Nanobody design against an archaeal Asn/Gln amidotransferase domain-containing protein

Target sequence: MAITSEQYFYALNGAVLKNKNDLLEFLKTVDSSTFKHHVNLEKNDFANWIDGVLKEKRLAKKISQTNNPEEMINYIGETIKQKDQKKMDKKSVITLLVNSING

Starting nanobody, numbered sequentially along the chain: QVQLVESGGGLVQAGGSLRLSCAASGRTFSDYNMGWFRQAPGKERDIVAAIFPYGGRTYYADSVKGRFTISRDNAKNTVYLQMNSLKPEDTAVYYCNAFESGPYGSSSSRSWGQGTQVTVSS

Predicted starting complex, target first:
Amino acid sequence: MAITSEQYFYALNGAVLKNKNDLLEFLKTVDSSTFKHHVNLEKNDFANWIDGVLKEKRLAKKISQTNNPEEMINYIGETIKQKDQKKMDKKSVITLLVNSING
Amino acid sequence: QVQLVESGGGLVQAGGSLRLSCAASGRTFSDYNMGWFRQAPGKERDIVAAIFPYGGRTYYADSVKGRFTISRDNAKNTVYLQMNSLKPEDTAVYYCNAFESGPYGSSSSRSWGQGTQVTVSS
């Protein structure tokens, strides 16, 4: 899903995030002062962006409930990993679910 | 609160250069992110370049990297866009805007001004 530049996230340190993958890579290397500018007792800019722009309400809720960048990385990474795996292995995942129910 | 006035546009042949200026009123502009955006007929307004207050960090859209340079003169409250090696696809109205960090739409309340027209003939 492509968004416009008026929907991008313009981080304090000059990084420009256009999608969820950009956010994931940003969080891996962001300095503490930039992170605390966007995530503190008053706000969570990443959660707001994920909800309002990326429209991923379940992920946004998880992100809003933590101030730990490594937890955010894990949550975001899981959604990307699951999307890629679902696209490649949709039939195999269905088979595994059926087997585990019967098993 | 603050007014932004774009200037420096015009008609130029492909391969040519132009320098756009964005004059701001107010001393607090040194603390804002400053951006150049452009809108071609029938297209959405897109960011071209941004300059951030700390460390002189910049952002460029892929379509202009290596050709355009954004800079800022805080003493004059002015932001510049040096546009080199211009192409017909650079034809657009160019707008300057000040914005705070975070999601762009959530931190900006300013209306877009008239902008400055850049027309690149082939």
């Amino acid at each position: 899903m492509a968004i416009t530049s008026e929907q991008y996230f313009y981080a304090l340190n000059g990084a420009v995030l256009k999608n969820k993958n950009d956010l994931l890579e940003f969080l891996k290397t962001v300095d503490s002062s930039t992170f605390k500018h966007h995530v503190n007792l008053e706000k969570n800019d990443f959660a707001n962006w994920i909800d309002g722009v990326l429209k991923e309400k379940r992920l946004a809720k998880k992100i809003s409930q933590t101030n730990n960048p490594e937890e955010m990385i894990n949550y975001i990474g899981e959604t990307i990993k699951q999307k890629d795996q679902k696209k490649m292995d949709k039939k195999s995942v269905i088979t595994l679910l059926v087997n585990s129910i019967n098993g | 609160q603050v007014q932004l006035v774009e200037s420096g546009g015009g008609l130029v042949q492909a391969g040519g250069s132009l320098r756009l200026s964005c004059a701001a009123s107010g001393r607090t502009f040194s603390d804002y992110n400053m951006g150049w955006f452009r809108q071609a007929p029938g297209k959405e307004r897109d960011i071209v370049a941004a300059i951030f207050p700390y460390g002189g960090r910049t952002y460029y859209a892929d379509s202009v990297k290596g050709r355009f340079t954004i800079s800022r003169d805080n003493a004059k409250n002015t932001v510049y866009l040096q546009m080199n090696s211009l192409k017909p696809e650079d034809t657009a109205v160019y707008y300057c805007n000040a914005f705070e960090s975070g999601p762009y739409g959530s931190s900006s309340s300013r209306s877009w001004g008239q902008g400055t027209q850049v027309t690149v003939s082939s």

All structures and binding outcomes here were predicted by computer, and none was measured.

1. G102→F, in the binder's CDR3, gave lower predicted affinity than the starting design, which remained the baseline. The glycine had formed a backbone-to-backbone hydrogen bond with target Y10. Phenylalanine lost this bond and packed against target F9, N48, W49 and V53, while the neighbouring binder P103 lost its hold on target F9, D45 and W49. New contacts elsewhere, including a hydrogen bond from binder N33 to the target Y10 backbone, apparently did not compensate.

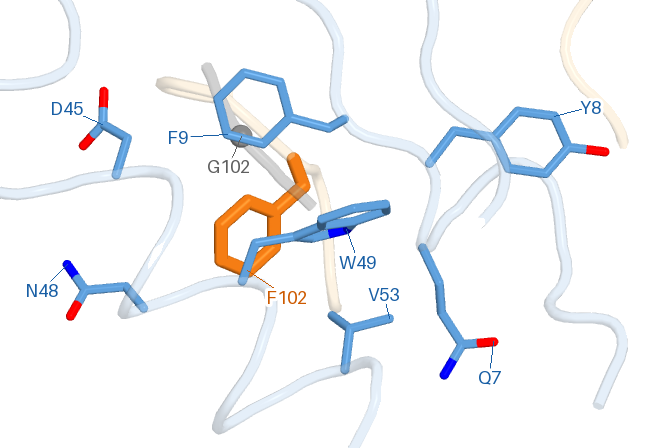
G102→F near target F9, N48, W49 and V53, with the old binder laid onto the new pose and the old residue in gray, the new in orange and the target in blue. Dashes in these pictures mark polar contacts in a single prediction; the description keeps to bonds found in a majority of the models.

2. Y104→S, also in CDR3, raised predicted affinity and became the baseline. The tyrosine had rested against target E6 and Y10 and shared a backbone hydrogen bond with target Y8, whereas serine made no steady contact. Binder F37, in the framework, now packed on target E6, and binder P103 reached target N48. Removing the bulky ring may have let the surrounding residues settle more favorably.

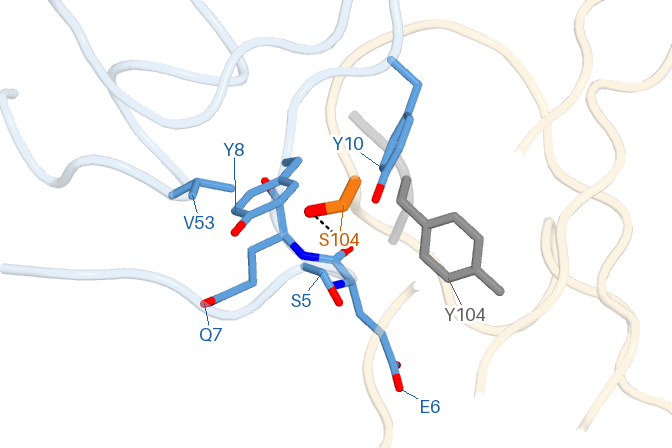
Y104→S beside target E6, Q7, Y8 and Y10.

3. With R57→S in CDR2, predicted affinity was lower, and the baseline stood. Arginine had lain against target N13 and hydrogen-bonded to its backbone. Serine only grazed target N13 and G14, probably because it was too short to engage that loop.

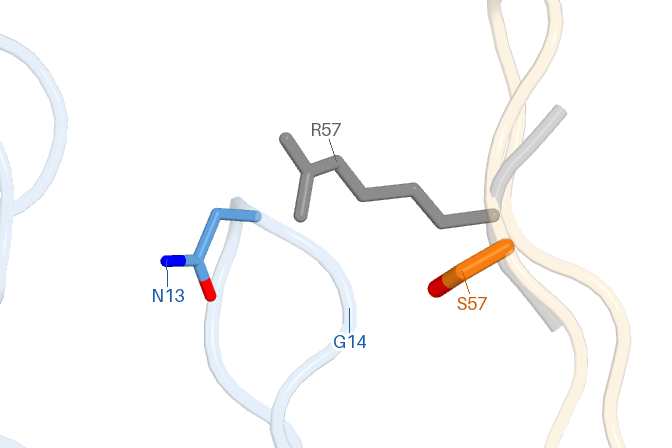
R57→S next to target N13 and G14.

4. P53→S, in CDR2, gave higher predicted affinity and was carried forward. Neither residue touched the target steadily, and the binder lost the packing of R57 on target N13 and of P103 on target N48. The contacts did not explain the gain. Proline restricts the backbone, so its removal may have helped CDR2 adjust.

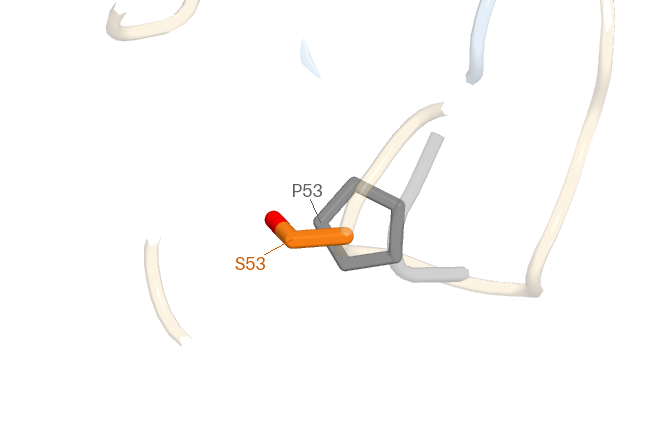
P53→S, with no target residue close enough to be drawn.

5. G102→E made predicted affinity much lower, and the mutation was dropped. The baseline glycine had its backbone bond to target Y10, but the variant could not be placed reliably on the target. A charged side chain may have been hard to accommodate where the two backbones met, especially near the acidic target D45.

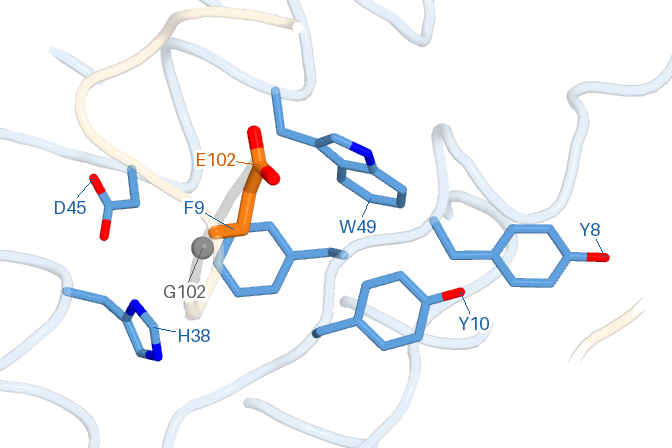
G102→E with target F9, Y10, H38, D45 and W49.

6. Predicted affinity was also much lower with G102→T, so glycine stayed. Threonine hydrogen-bonded to target H37 and K43 and packed on target K43 and D45, but the backbone bond to target Y10 was gone. Binder F37, Y54 and P103 also came away from target E6, L12 and W49, respectively. Even a modest, uncharged side chain seemed to disturb the fit well beyond its own position.

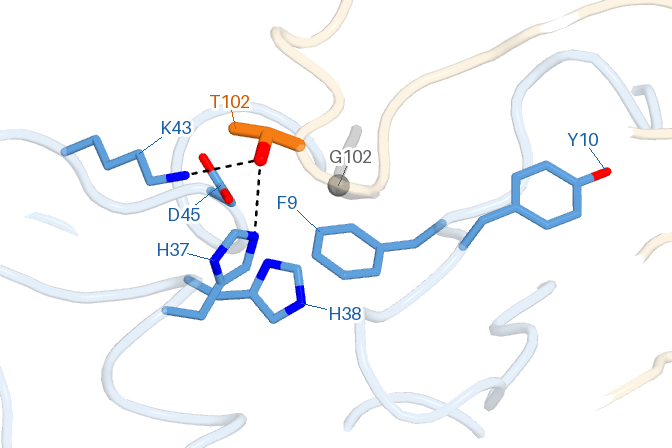
G102→T among target Y10, H37, K43 and D45.

7. Y59→D, in CDR2, lowered predicted affinity sharply and was not kept. Tyrosine had packed on target V16 and K18 and hydrogen-bonded to K18. Aspartate merely brushed V16. Although its charge could in principle pair with lysine, it apparently lacked both the reach and the broad nonpolar surface of the ring.

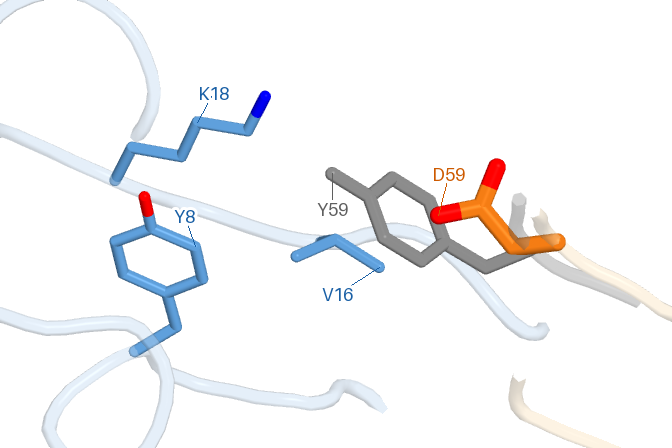
Y59→D facing target V16 and K18.

8. R57→H left predicted affinity about the same, and the baseline kept arginine. In this baseline, arginine had only light contact with target N13 and G14. Histidine packed against both, while binder S101 lost its packing on target L12, so the changes may have offset each other. Together with the serine result, this suggested that the position needed some bulk but not arginine specifically.

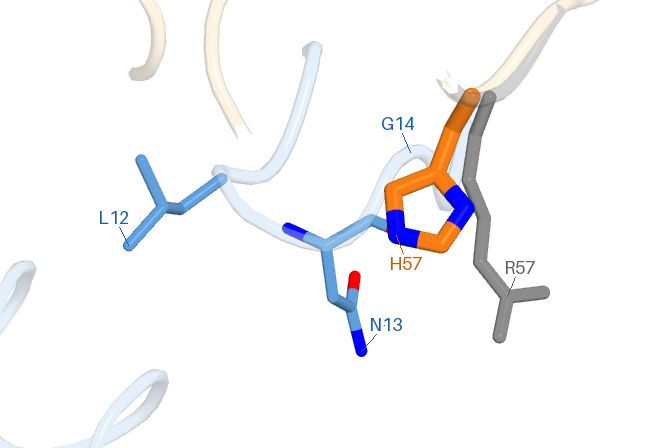
R57→H alongside target L12, N13 and G14.

9. F52→Y, in CDR2, gave much lower predicted affinity and was discarded. Phenylalanine had packed against target Y10, G14 and V16, whereas the variant had no dependable binding pose. Tyrosine adds only a hydroxyl group. A snug, largely nonpolar site might have offered that group neither room nor a hydrogen-bonding partner.

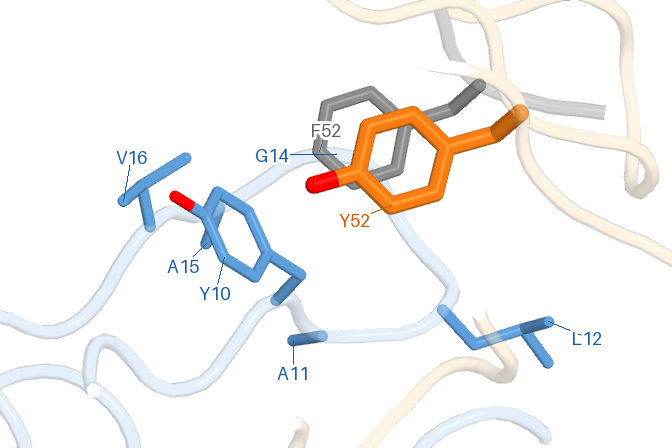
F52→Y near target Y10, G14 and V16.

10. For Y59→R, predicted affinity was far lower, and tyrosine was retained. Arginine still packed on target V16, but it gave up the packing and hydrogen bond with target K18. It instead hydrogen-bonded to the backbones of target G14 and N102 and lay against target I101 and N102. Repulsion from the lysine may have contributed, but both charged replacements lost K18, suggesting that tyrosine's shape and hydroxyl mattered more than charge.

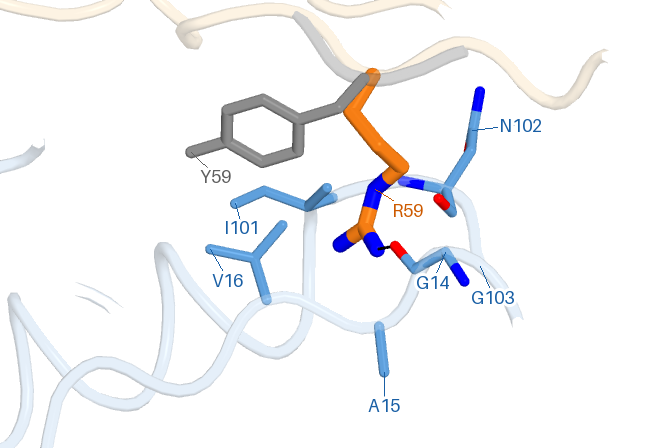
Y59→R with target G14, V16, I101 and N102, the old binder laid onto the new pose.

11. S101→R, in CDR3, brought a large drop in predicted affinity, leaving the baseline unchanged. Serine had sat against target L12, and with arginine no convincing pose emerged. A long, charged side chain probably fitted poorly beside that leucine, just next to the backbone bond made by binder G102.

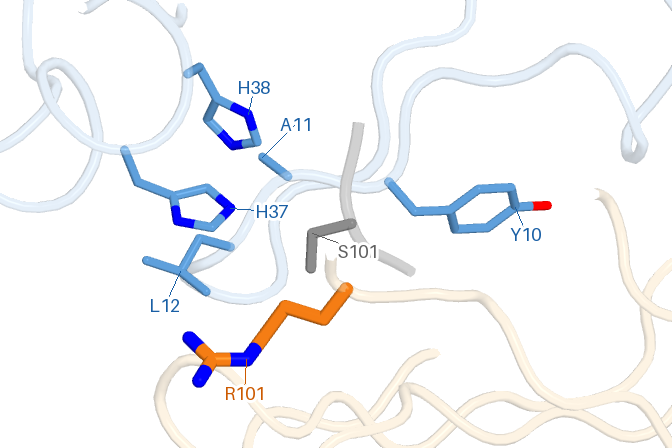
S101→R near target Y10, L12, H37 and H38, with the variant laid onto the earlier design's pose.

12. Predicted affinity was lower after Y54→I in CDR2, so the mutation was set aside. Both side chains packed on target L12, and binder R57 even gained packing on target G14. The contacts offered no clear reason for the loss, although a flat ring may have covered the leucine better than a branched chain.

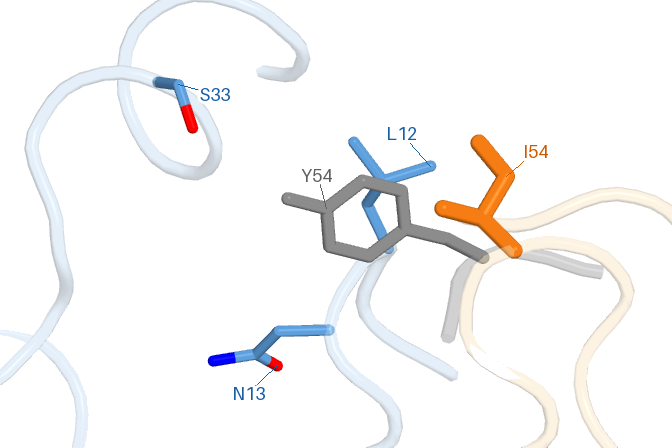
Y54→I beside target L12, N13 and S33.

13. R110→W, in CDR3, gave higher predicted affinity and joined Y104→S and P53→S in the baseline. Arginine had hardly touched target E6, despite their opposite charges. Tryptophan packed on both target E6 and Y10, and binder S104 gained a hydrogen bond to the backbone of target Q7. The broad indole ring probably covered this surface better than the flexible arginine, and it contacted the same target side chains that binder Y104 once had.

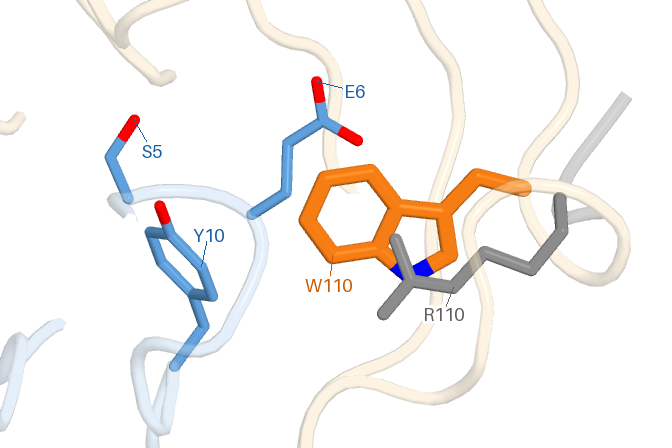
R110→W with target S5, E6 and Y10.

14. G102→F, repeated on the new baseline, again lowered predicted affinity and was not adopted. The backbone bond to target Y10 gave way to packing on target F9, D45, N48 and W49. Once more, binder P103 lost target F9, D45 and W49. The ring seemed mostly to take over surface that the proline had already covered, at the cost of the backbone bond.

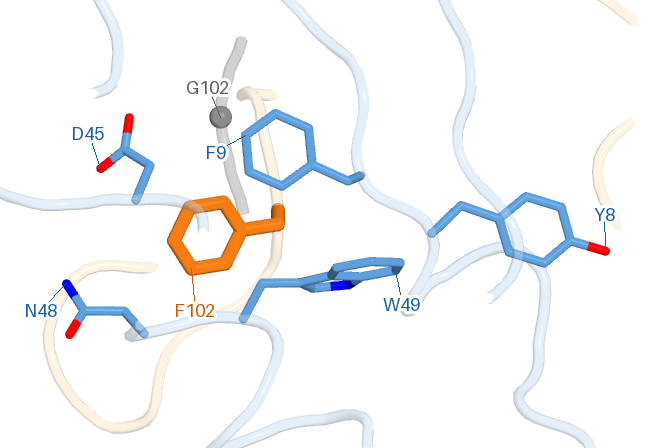
G102→F near target F9, D45, N48 and W49, with the old binder laid onto the new pose.

15. With F52→N, predicted affinity was much lower, and the baseline held. Phenylalanine had covered target Y10, G14 and V16, but the asparagine variant yielded no trustworthy pose. A small polar amide was probably a poor substitute for the ring on this mostly nonpolar patch.

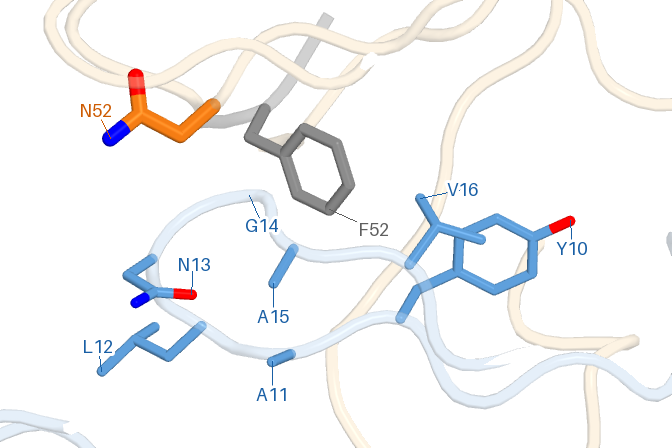
F52→N amid target Y10, G14 and V16.

16. F52→L likewise made predicted affinity far lower, so phenylalanine remained. Leucine packed on target N13 and G14 but no longer on Y10 or V16. Binder Y59 lost target K18, and binder F37 lost target E6, although framework residues R45 and W112 gained hydrogen bonds to target S5 and E6, respectively. Hydrophobicity alone was apparently insufficient, and the results at this position pointed to a need for phenylalanine's particular shape.

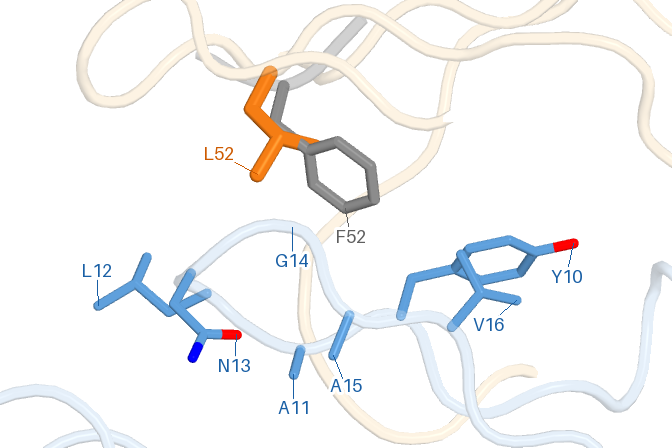
F52→L next to target Y10, N13, G14 and V16.

17. G105→L, in CDR3, made no appreciable difference to predicted affinity and was not carried forward. Glycine had only skimmed target E6, while leucine packed on target N48 and G52. This position had room for a side chain, but the added contact may have been offset by the loss of glycine's backbone freedom.

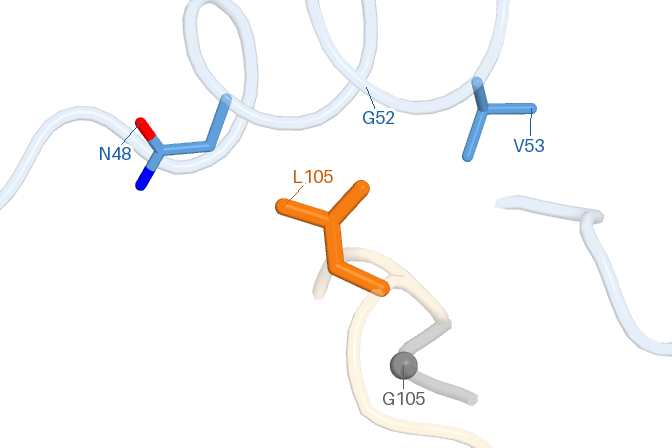
G105→L by target N48, G52 and V53.

18. G102→L gave much lower predicted affinity, and the baseline was unchanged. Leucine lost the backbone bond to target Y10 and only brushed target Y10, K43 and D45. Binder F52, Y59 and S101 also lost their packing on target V16, K18 and L12, respectively. Every replacement tried here lowered predicted affinity, whatever its chemistry, which suggested that the close backbone approach depended on having no side chain.

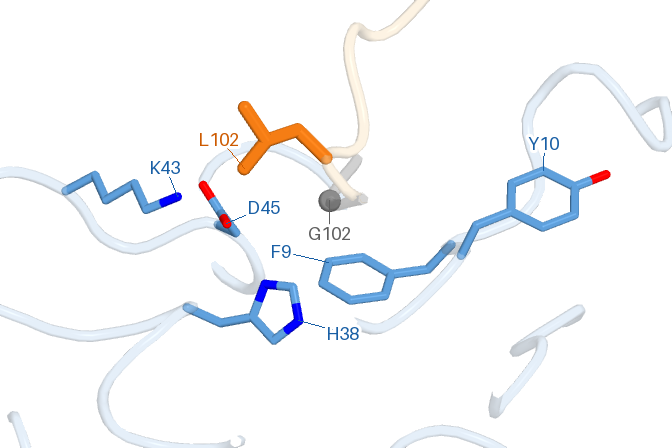
G102→L among target F9, Y10, K43 and D45.

The best design overall was variant 13, which combined P53→S, Y104→S and R110→W. Its predicted affinity was much higher than that of the starting nanobody, and its interface was modelled with confidence.

Final sequence: QVQLVESGGGLVQAGGSLRLSCAASGRTFSDYNMGWFRQAPGKERDIVAAIFSYGGRTYYADSVKGRFTISRDNAKNTVYLQMNSLKPEDTAVYYCNAFESGPSGSSSSWSWGQGTQVTVSS

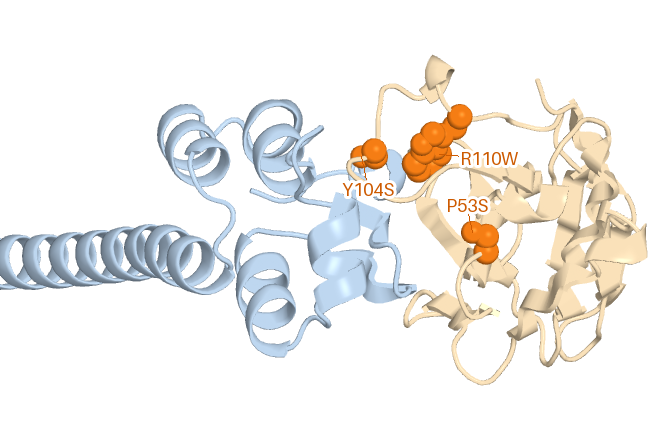
The final complex, with the target in pale blue, the binder in pale orange and the side chains that differ from the start as orange spheres.

The predictions favored a binder organized around target Y10 and the neighbouring strands. Binder G102 hydrogen-bonded to the Y10 backbone, while binder I47, F52, F99 and W110 packed around that residue. Glycine was preferred at 102, with P103 beside it covering target F9, D45 and W49. Position 101 did better with a small serine against target L12 than with arginine.

In CDR2, the predictions favored phenylalanine at 52 against target Y10, G14 and V16, tyrosine at 59 against target V16 and K18, and tyrosine over isoleucine at 54 against target L12. Position 57 accepted arginine or histidine near target N13. Serine was preferred to proline at 53, without steady contact of its own.

Near the target's N-terminus, the favored arrangement was a large aromatic residue at binder 110 and a small one, serine, at 104, which in the final model hydrogen-bonded to the backbone of target E6, Q7 and Y8. The framework also took part, though it was never mutated. Binder D46 and I47 hydrogen-bonded to target S5, F37 and W112 packed on target E6, and R45 formed a salt bridge with E6.

The predictions argued against adding a side chain at binder 102, replacing F52 even conservatively, placing charged residues at 59 or arginine at 101, and shortening 57 to serine. New contacts brought no predicted benefit when they came at the expense of the backbone bond to target Y10 or the aromatic packing on target V16 and K18.